# Binder mutations against an Asp23/Gls24 family protein

The target is an Asp23/Gls24 family envelope stress response protein from Bacillota, possibly one domain of it.

Target sequence: MVGFSNENGNISYSEEVLAKIVGLSTMECYGVVGMVSRNASDGLWELMGIENLSKGVKIQLTDEHRLQIELFIMVEYGTKISVISNNIIQKVRYSVENYTGLKVSSITVNVQAVRV

Starting minibinder: DKKDIVIDEKFVDKFYEKLAKKFGPSAKDVEKEVLKEARELGKDLDPKAAEFVIVLAEIFIFEAKRANQ

Predicted complex (target, then binder):
């Protein structure tokens, strides 16, 4: 659980919910096909369905007020990976900091697959 | 008195059930009404939690649009 306290009490987010929301926000960015995770059966990167988007997102709390985020994505063929990565970083940082009140110390975008 | 809010998978599931009962497959066609309902459902929450509920509603609408692709 991650979160913050204010005059109204404590607000906590499960890391699973936060990871799912991050994954959905990432998919809103142009050029992103979806979140991916390694398939346990064959070791290949698998496109995650809506119920499993969190598996393409890793969130670590480095202290009570800072988050490290890793994203694993599939992108469309012919897109500029550096541009897509910057857009994702800006959107996810802004959104997560607004939702949770926590600071994001790093966001790593791993492009693991390309849809042709 | 202060009120603790836990936003976990159960919270999200209950929220989506409410939206699905009211709007169902029509959510992509009535986006303003879905967002209005989300604001009502979140009106008594801490402002940060209420904002998060709006995001959940936006994602609900996004998924409804994506299901047609």
């Amino acid at each position: 659980m991650v979160g913050f306290s204010n005059e109204n009490g404590n607000i906590s987010y499960s890391e699973e919910v936060l990871a799912k929301i991050v994954g959905l926000s990432t998919m809103e960015c142009y050029g992103v096909v979806g979140m991916v995770s390694r398939n346990a059966s064959d070791g290949l990167w698998e496109l995650m369905g809506i119920e499993n988007l969190s598996k393409g997102v890793k969130i670590q709390l480095t202290d009570e007020h800072r988050l490290q985020i890793e994203l694993f994505i599939m992108v469309e063929y012919g897109t500029k990976i550096s541009v897509i990565s910057n857009n994702i970083i800006q959107k996810v940082r802004y959104s997560v900091e607004n939702y949770t009140g926590l600071k994001v110390s790093s966001i790593t975008v791993n492009v693991q697959a390309v849809r042709v | 008195d202060k009120k603790d809010i836990v936003i976990d998978e159960k919270f999200v599931d209950k929220f989506y059930e409410k939206l699905a009962k009211k709007f169902g497959p029509s959510a992509k066609d009535v986006e303003k009404e879905v967002l209005k309902e989300a604001r009502e459902l979140g009106k008594d929450l801490d402002p940060k939690a209420a904002e998060f509920v709006i995001v959940l509603a936006e994602i609900f609408i996004f998924e409804a649009k994506r299901a047609n692709q």

All structures and binding outcomes here are computed predictions, with no experiment behind them.

## Mutant 1

Q: Binder strand residue Ile5 forms backbone hydrogen bonds with target Asn10 and Ser12. What does p.Ile5Pro do?

A: The modelled interface deteriorates, and no reliable pose emerges. Proline lacks a backbone NH, so it probably disrupts the strand pairing.

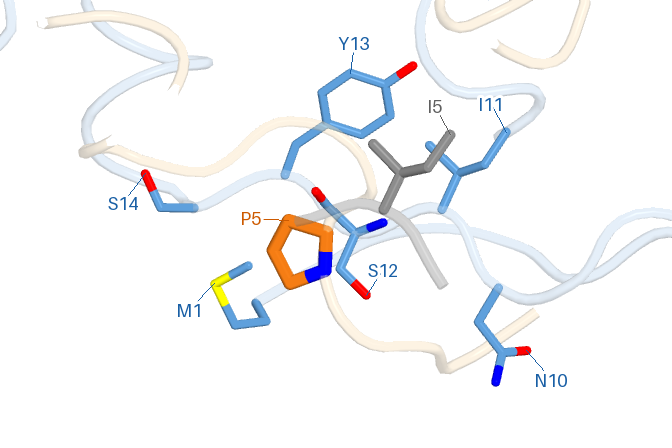
p.Ile5Pro laid onto the earlier pose near target Asn10 and Ser12, with the old side chain gray, the new orange and target residues blue. Here and below, any dashes link polar atoms that lie close in one sampled model; the text goes by what most predictions agree on, which may be fewer bonds.

## Mutant 2

Q: Ile7 pairs with the backbone of target Ser12 and Ser14 and touches Tyr13, while helical Leu56 meets target Ile21. How do p.Ile7Leu and p.Leu56Phe fare?

A: Computed binding is essentially unchanged, and neither is kept. Leu7 preserves the pairing and adds target Ile11, while Phe56 shifts to target Val17 and Lys20. These hydrophobic swaps seem tolerated together.

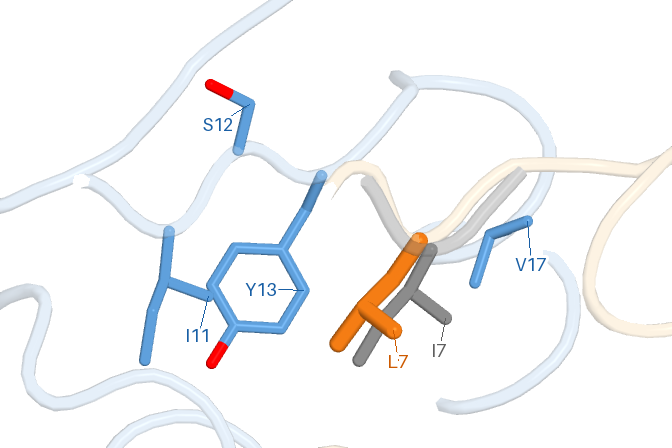
p.Ile7Leu beside target Ile11, Ser12, Tyr13 and Val17.

## Mutant 3

Q: Helical Arg66 touches target Met27 and hydrogen-bonds to the Val33 backbone. What follows from p.Arg66Val?

A: The mutant scores about level with the starting design, which stays. Val66 makes no lasting target contact, suggesting that the arginine contributes little here.

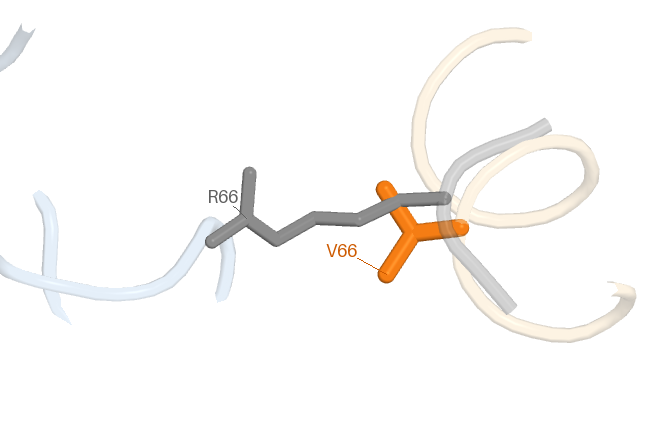
p.Arg66Val, with the old binder laid onto the new pose and no target residue near enough to draw.

## Mutant 4

Q: Lys48 touches target Phe4 and bonds to the Asn98 backbone, and Glu63 rests against target Ile50. What about p.Lys48Glu with p.Glu63Ile?

A: The pair is predicted to diminish binding, leaving the binder's placement uncertain. A carboxylate may suit the aromatic surroundings of position 48 poorly, but either mutation could be responsible.

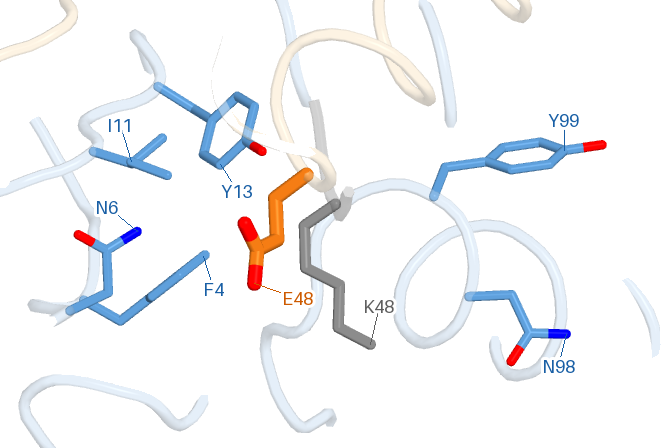
p.Lys48Glu near target Phe4, Tyr13 and Asn98.

## Mutant 5

Q: Loop residue Asp4 hydrogen-bonds to target Asn10, and Arg66 reaches target Met27 and Val33. What happens with p.Asp4Lys and p.Arg66Lys?

A: Computed binding goes down, with no dependable pose. Since position 66 tolerated valine, the charge reversal beside target Asn10 is the likelier cause.

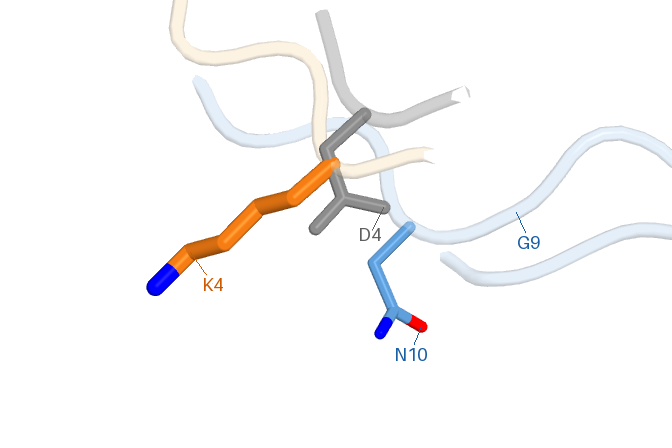
p.Asp4Lys beside target Gly9 and Asn10.

## Mutant 6

Q: Lys2 lies along the target loop from Glu7 to Gly9, and Glu9 sits near the like-charged target Glu16. How do p.Lys2Tyr and p.Glu9Lys perform?

A: The mutant is predicted to bind worse and cannot be placed with confidence. Lys9 might be expected to ease the repulsion, but without a pose the two effects remain unresolved.

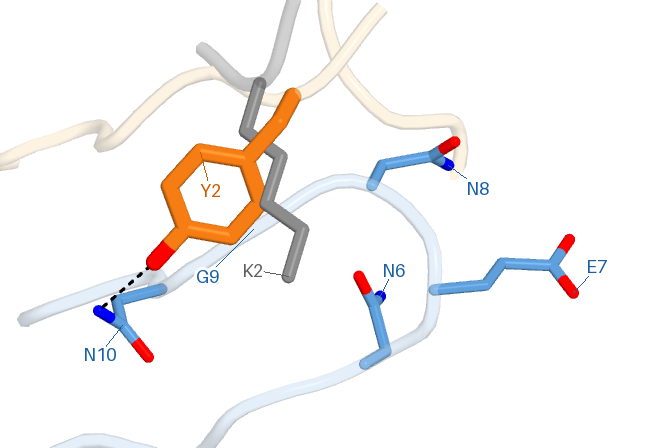
p.Lys2Tyr near target residues Asn6 to Asn10.

## Mutant 7

Q: Lys2 follows that same target loop, and helical Phe52 contacts target Tyr13, Val17, Ile21 and Tyr99. What comes of p.Lys2Arg with p.Phe52Val?

A: The modelled interface improves, making this the best design so far. Arg2 touches target Gly9 and hydrogen-bonds to Asn10, while Val52 meets target Tyr13 and Thr100. Binder Ile59 and Phe62 gain target Lys20 and Leu24 respectively, so the smaller residue may let the helix settle differently.

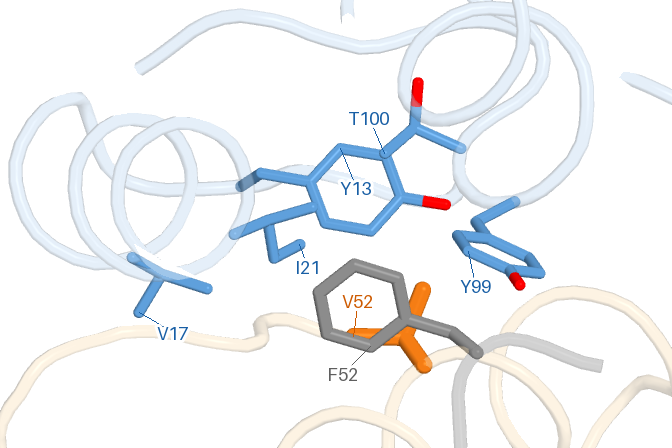
p.Phe52Val among target Tyr13, Val17, Ile21, Tyr99 and Thr100.

## Mutant 8

Q: Glu51 only grazes target Asn98 and Tyr99, whereas Ile59 presses against target Lys20 and Leu24. What do p.Glu51Leu and p.Ile59Asp do?

A: This mutant scores below the best design so far and has no trustworthy pose. Putting a charge against hydrophobic target Leu24 is a plausible cause, though untested alone.

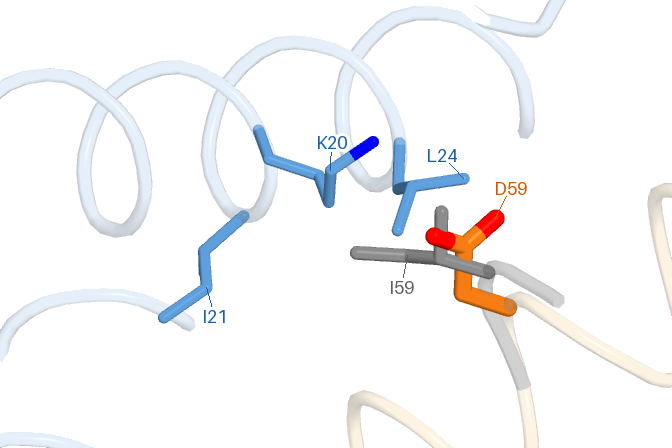
p.Ile59Asp facing target Lys20, Ile21 and Leu24.

## Mutant 9

Q: Asp4 hydrogen-bonds to target Asn10, including its backbone. What is the effect of p.Asp4Leu?

A: It is predicted to diminish binding, and the pose becomes unreliable. Like the lysine tried earlier, leucine has no side-chain hydrogen-bond acceptor, which this site may need.

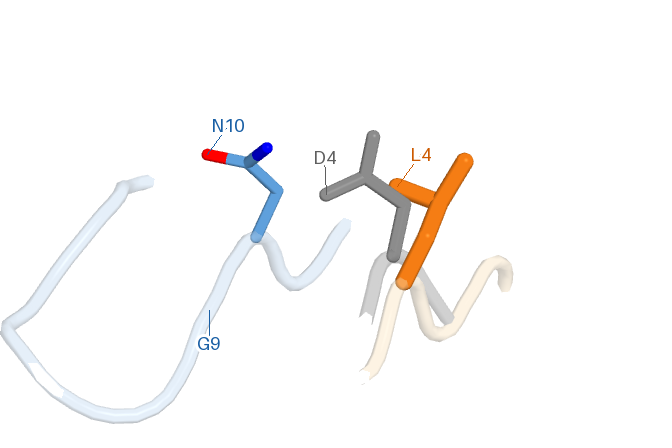
p.Asp4Leu next to target Gly9 and Asn10.

## Mutant 10

Q: Val52 sits against target Tyr13 and Thr100. What if p.Val52Phe restores the ring while Arg2 remains?

A: Computed binding goes down. Phe52 spreads across target Tyr13, Val17, Leu18, Ile21 and Tyr99, but binder Ile59 loses target Lys20. Valine thus helps in its own right, perhaps because the ring props the helix away.

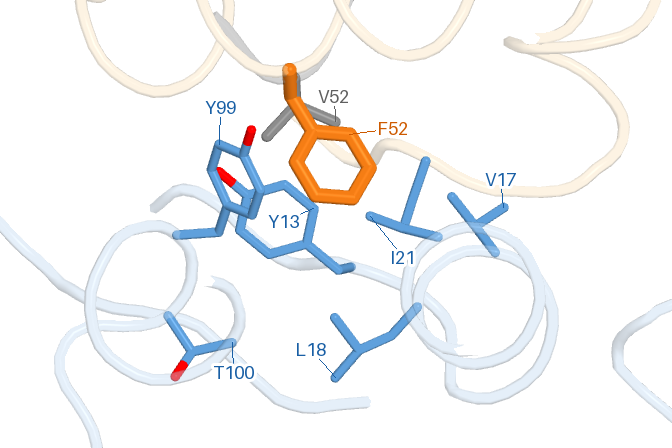
p.Val52Phe among target Tyr13, Val17, Leu18, Ile21, Tyr99 and Thr100.

## Mutant 11

Q: On the same binder helix, Val55 touches target Ile21 and Tyr99, and Glu63 touches target Ile50. How do p.Val55Ala and p.Glu63Arg fare?

A: Together they are predicted to boost binding, and both are kept. Ala55 holds the same partners. Arg63 forms a salt bridge with target Glu51 and bonds to the Ile50 backbone, possibly outweighing its closeness to the positive target Lys20. Neither mutation is tested separately.

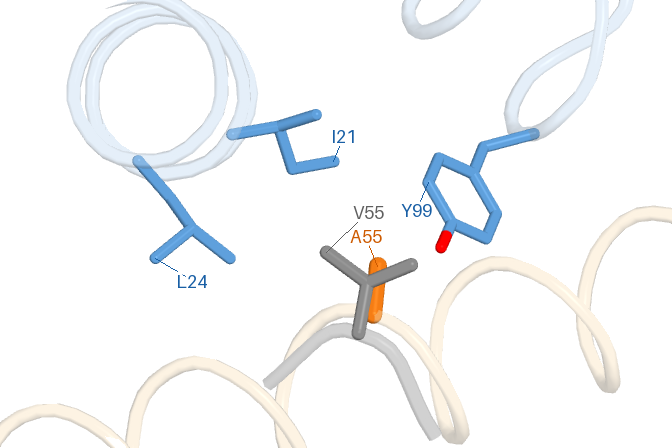
p.Val55Ala near target Ile21, Leu24 and Tyr99.

## Mutant 12

Q: Lys48 contacts target Phe4 and Gly101 and bonds to the Asn98 backbone. What does p.Lys48Ala change?

A: The mutant scores above the best design so far and replaces it. Ala48 keeps only target Phe4. Removing a long, charged side chain from a partly hydrophobic site may be worth more than the lost hydrogen bond.

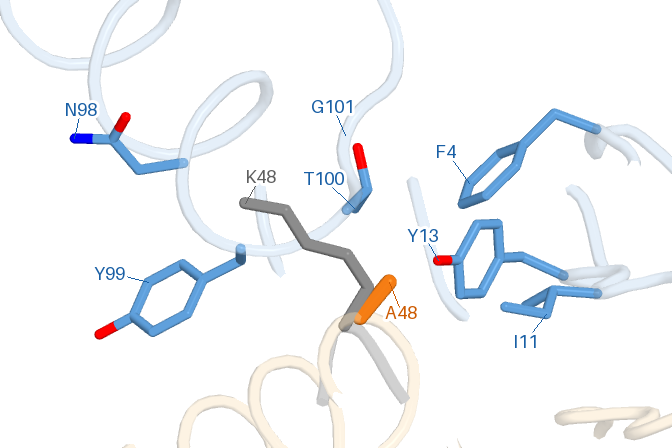
p.Lys48Ala near target Phe4, Asn98 and Gly101.

## Mutant 13

Q: Arg2 hydrogen-bonds to target Asn6 and Asn10, and Phe62 covers target Leu24, Met27 and Leu53. What follows from p.Arg2Lys with p.Phe62Gly?

A: The modelled interface deteriorates sharply. Lys2 touches only target Asn8, and Gly62 merely brushes target Ile50. Glycine uncovers a hydrophobic patch and may loosen the helix, though the lost arginine bonds could also matter.

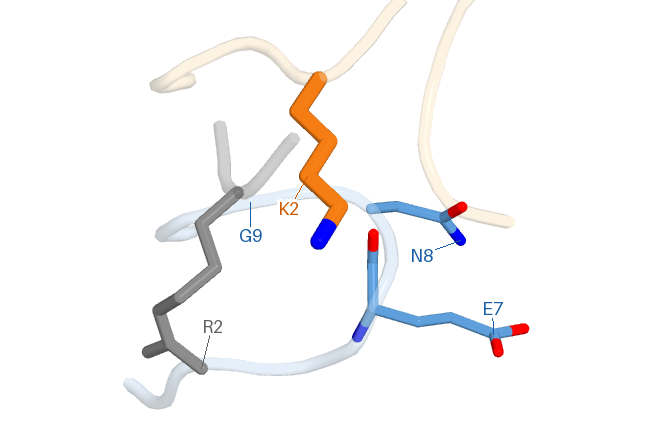
p.Arg2Lys near target Glu7, Asn8 and Gly9, with the old binder laid onto the new pose.

## Mutant 14

Q: Loop residue Asp46 hydrogen-bonds to target Asn6 and Asn8 and touches Ile11. How does p.Asp46His perform?

A: Computed binding goes up, and His46 is carried forward. It nestles against target Phe4, Asn8, Gly9 and Ile11 and bonds to Asn6 and the Gly9 backbone. A polar ring probably suits this mixed surface by both packing and hydrogen-bonding.

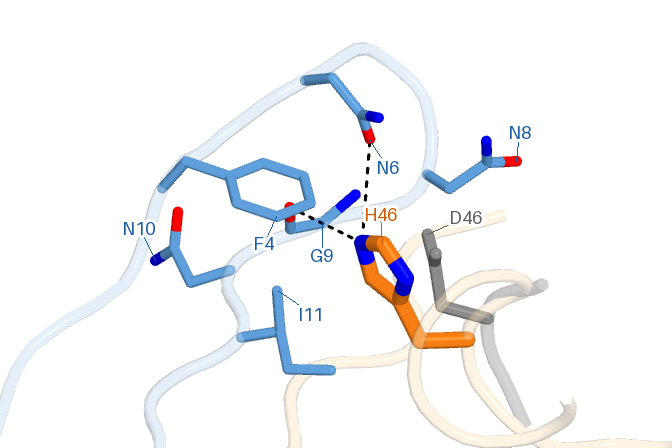
p.Asp46His among target Phe4, Asn6, Asn8, Gly9 and Ile11.

## Mutant 15

Q: Glu51 now rests on target Tyr99, and Val52 on target Tyr13 and Thr100. What happens with p.Glu51Asn and p.Val52Phe?

A: The mutant is predicted to bind worse. Asn51 scarcely reaches target Tyr99. Phe52 adds target Val17, Ile21 and a backbone bond with Tyr99, but binder Ile7, Ala55 and Ile59 each lose contact with a target residue, suggesting crowding.

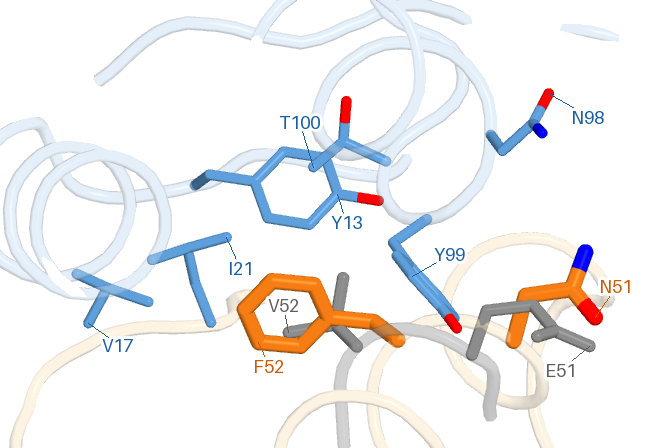
p.Val52Phe and p.Glu51Asn near target Tyr13, Val17, Ile21, Asn98, Tyr99 and Thr100.

## Mutant 16

Q: With Val52 against target Tyr13 and Thr100, what does p.Val52Phe do alone in this design?

A: It scores below the best design so far. The ring gains target Val17, Ile21 and Tyr99, just as binder Ile7, Ala55 and Glu51 respectively lose them. Phenylalanine seems to displace its neighbours' packing.

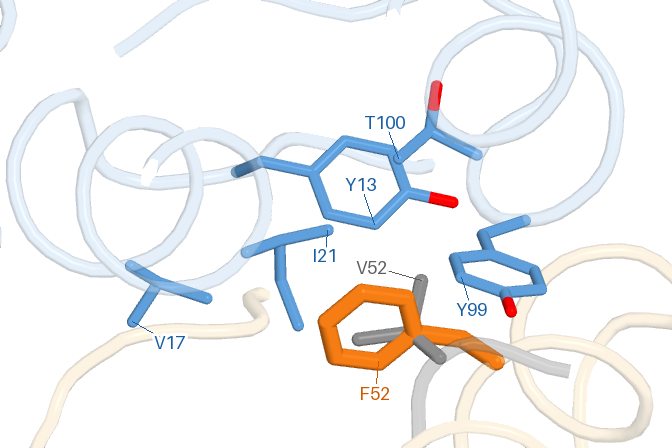
p.Val52Phe beside target Tyr13, Val17, Ile21, Tyr99 and Thr100.

## Mutant 17

Q: Ile5 pairs with target Asn10 and Ser12 and touches Ile11, while Val12 skims target Val17. What about p.Ile5Pro with p.Val12Glu?

A: The modelled interface deteriorates. Glu12 gains a salt bridge with target Lys20, and Pro5 keeps target Ile11 and Ser12. However, the Asn10 pairing disappears, as does binder Lys3's bond to target Asn8, so a fraying strand probably outweighs the gain.

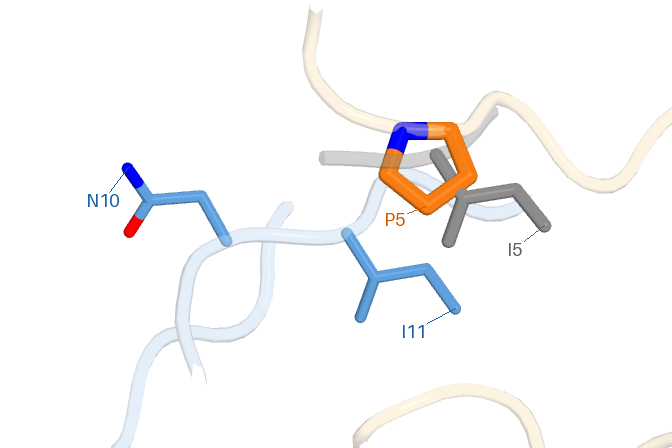
p.Ile5Pro beside target Asn10 and Ile11.

## Mutant 18

Q: Asp8 lightly touches target Met1, Ser14 and Val17, and Phe62 covers target Leu24, Met27 and Leu53. How do p.Asp8Val and p.Phe62Leu fare?

A: The mutant is predicted to bind far worse, with no settled pose. Both steep drops involve replacing Phe62, hinting that its ring matters, although each includes another mutation.

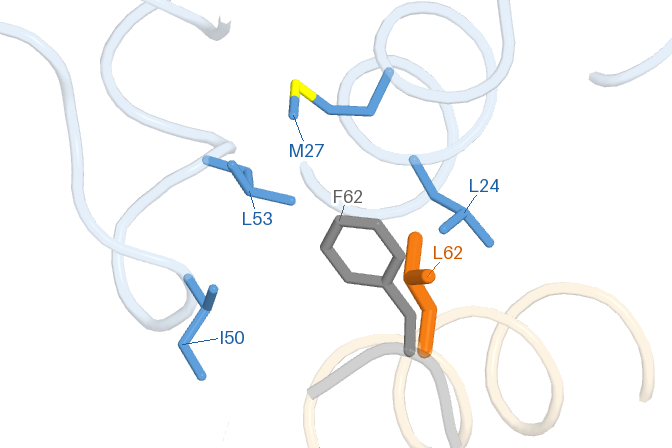
p.Phe62Leu laid onto the earlier pose near target Leu24, Met27, Ile50 and Leu53.

## Mutant 19

Q: Lys3 forms a backbone hydrogen bond with target Asn8. What does p.Lys3Leu do?

A: Computed binding goes down. Leu3 retains that bond, so the contacts offer no explanation.

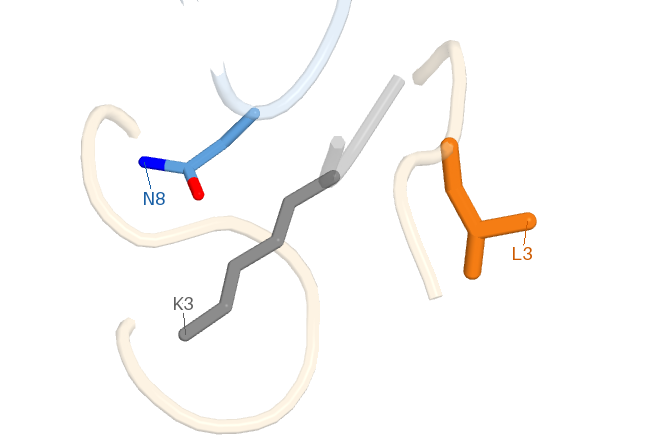
p.Lys3Leu beside target Asn8.

## What this target wants from a binder

Mutant 14 is the best overall, carrying p.Lys2Arg, p.Asp46His, p.Lys48Ala, p.Phe52Val, p.Val55Ala and p.Glu63Arg. It is predicted to bind far better than the starting design, with a confidently modelled interface.

Final sequence: DRKDIVIDEKFVDKFYEKLAKKFGPSAKDVEKEVLKEARELGKDLHPAAAEVVIALAEIFIFRAKRANQ

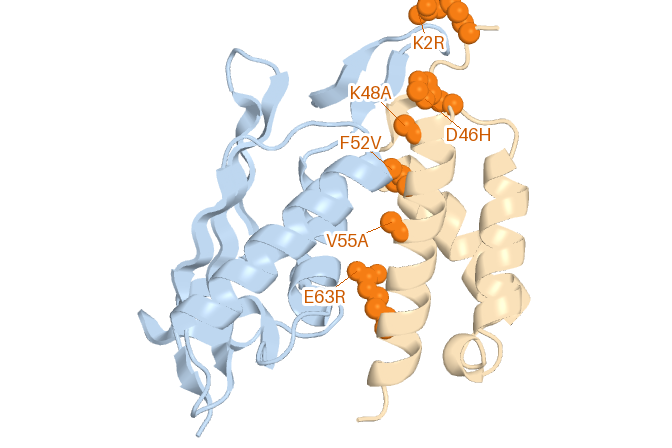
The final complex, with the target pale blue, the binder pale orange and side chains that differ from the start as orange spheres.

The predictions favor a binder strand whose Ile5 and Ile7 pair with target Asn10, Ser12 and Ser14. Nearby, they favor polar Arg2 and Asp4 at target Asn10, and the His46 ring against the target's Phe4 to Ile11 stretch.

Along the binder helix, they favor small hydrophobic residues: Ala48 at target Phe4, Val52 at Tyr13 and Thr100, and possibly Ala55 at Ile21 and Tyr99. Farther along, larger Ile59 and Phe62 cover the patch around target Leu24, and Arg63 complements target Glu51, though this evidence comes from paired mutations. Binder position 66 appears to matter little.

The predictions argue against binder Pro5, Leu3, Leu4 and Phe52 and, less certainly, against Lys4, an acid at 48 or 59, or a smaller residue at 62.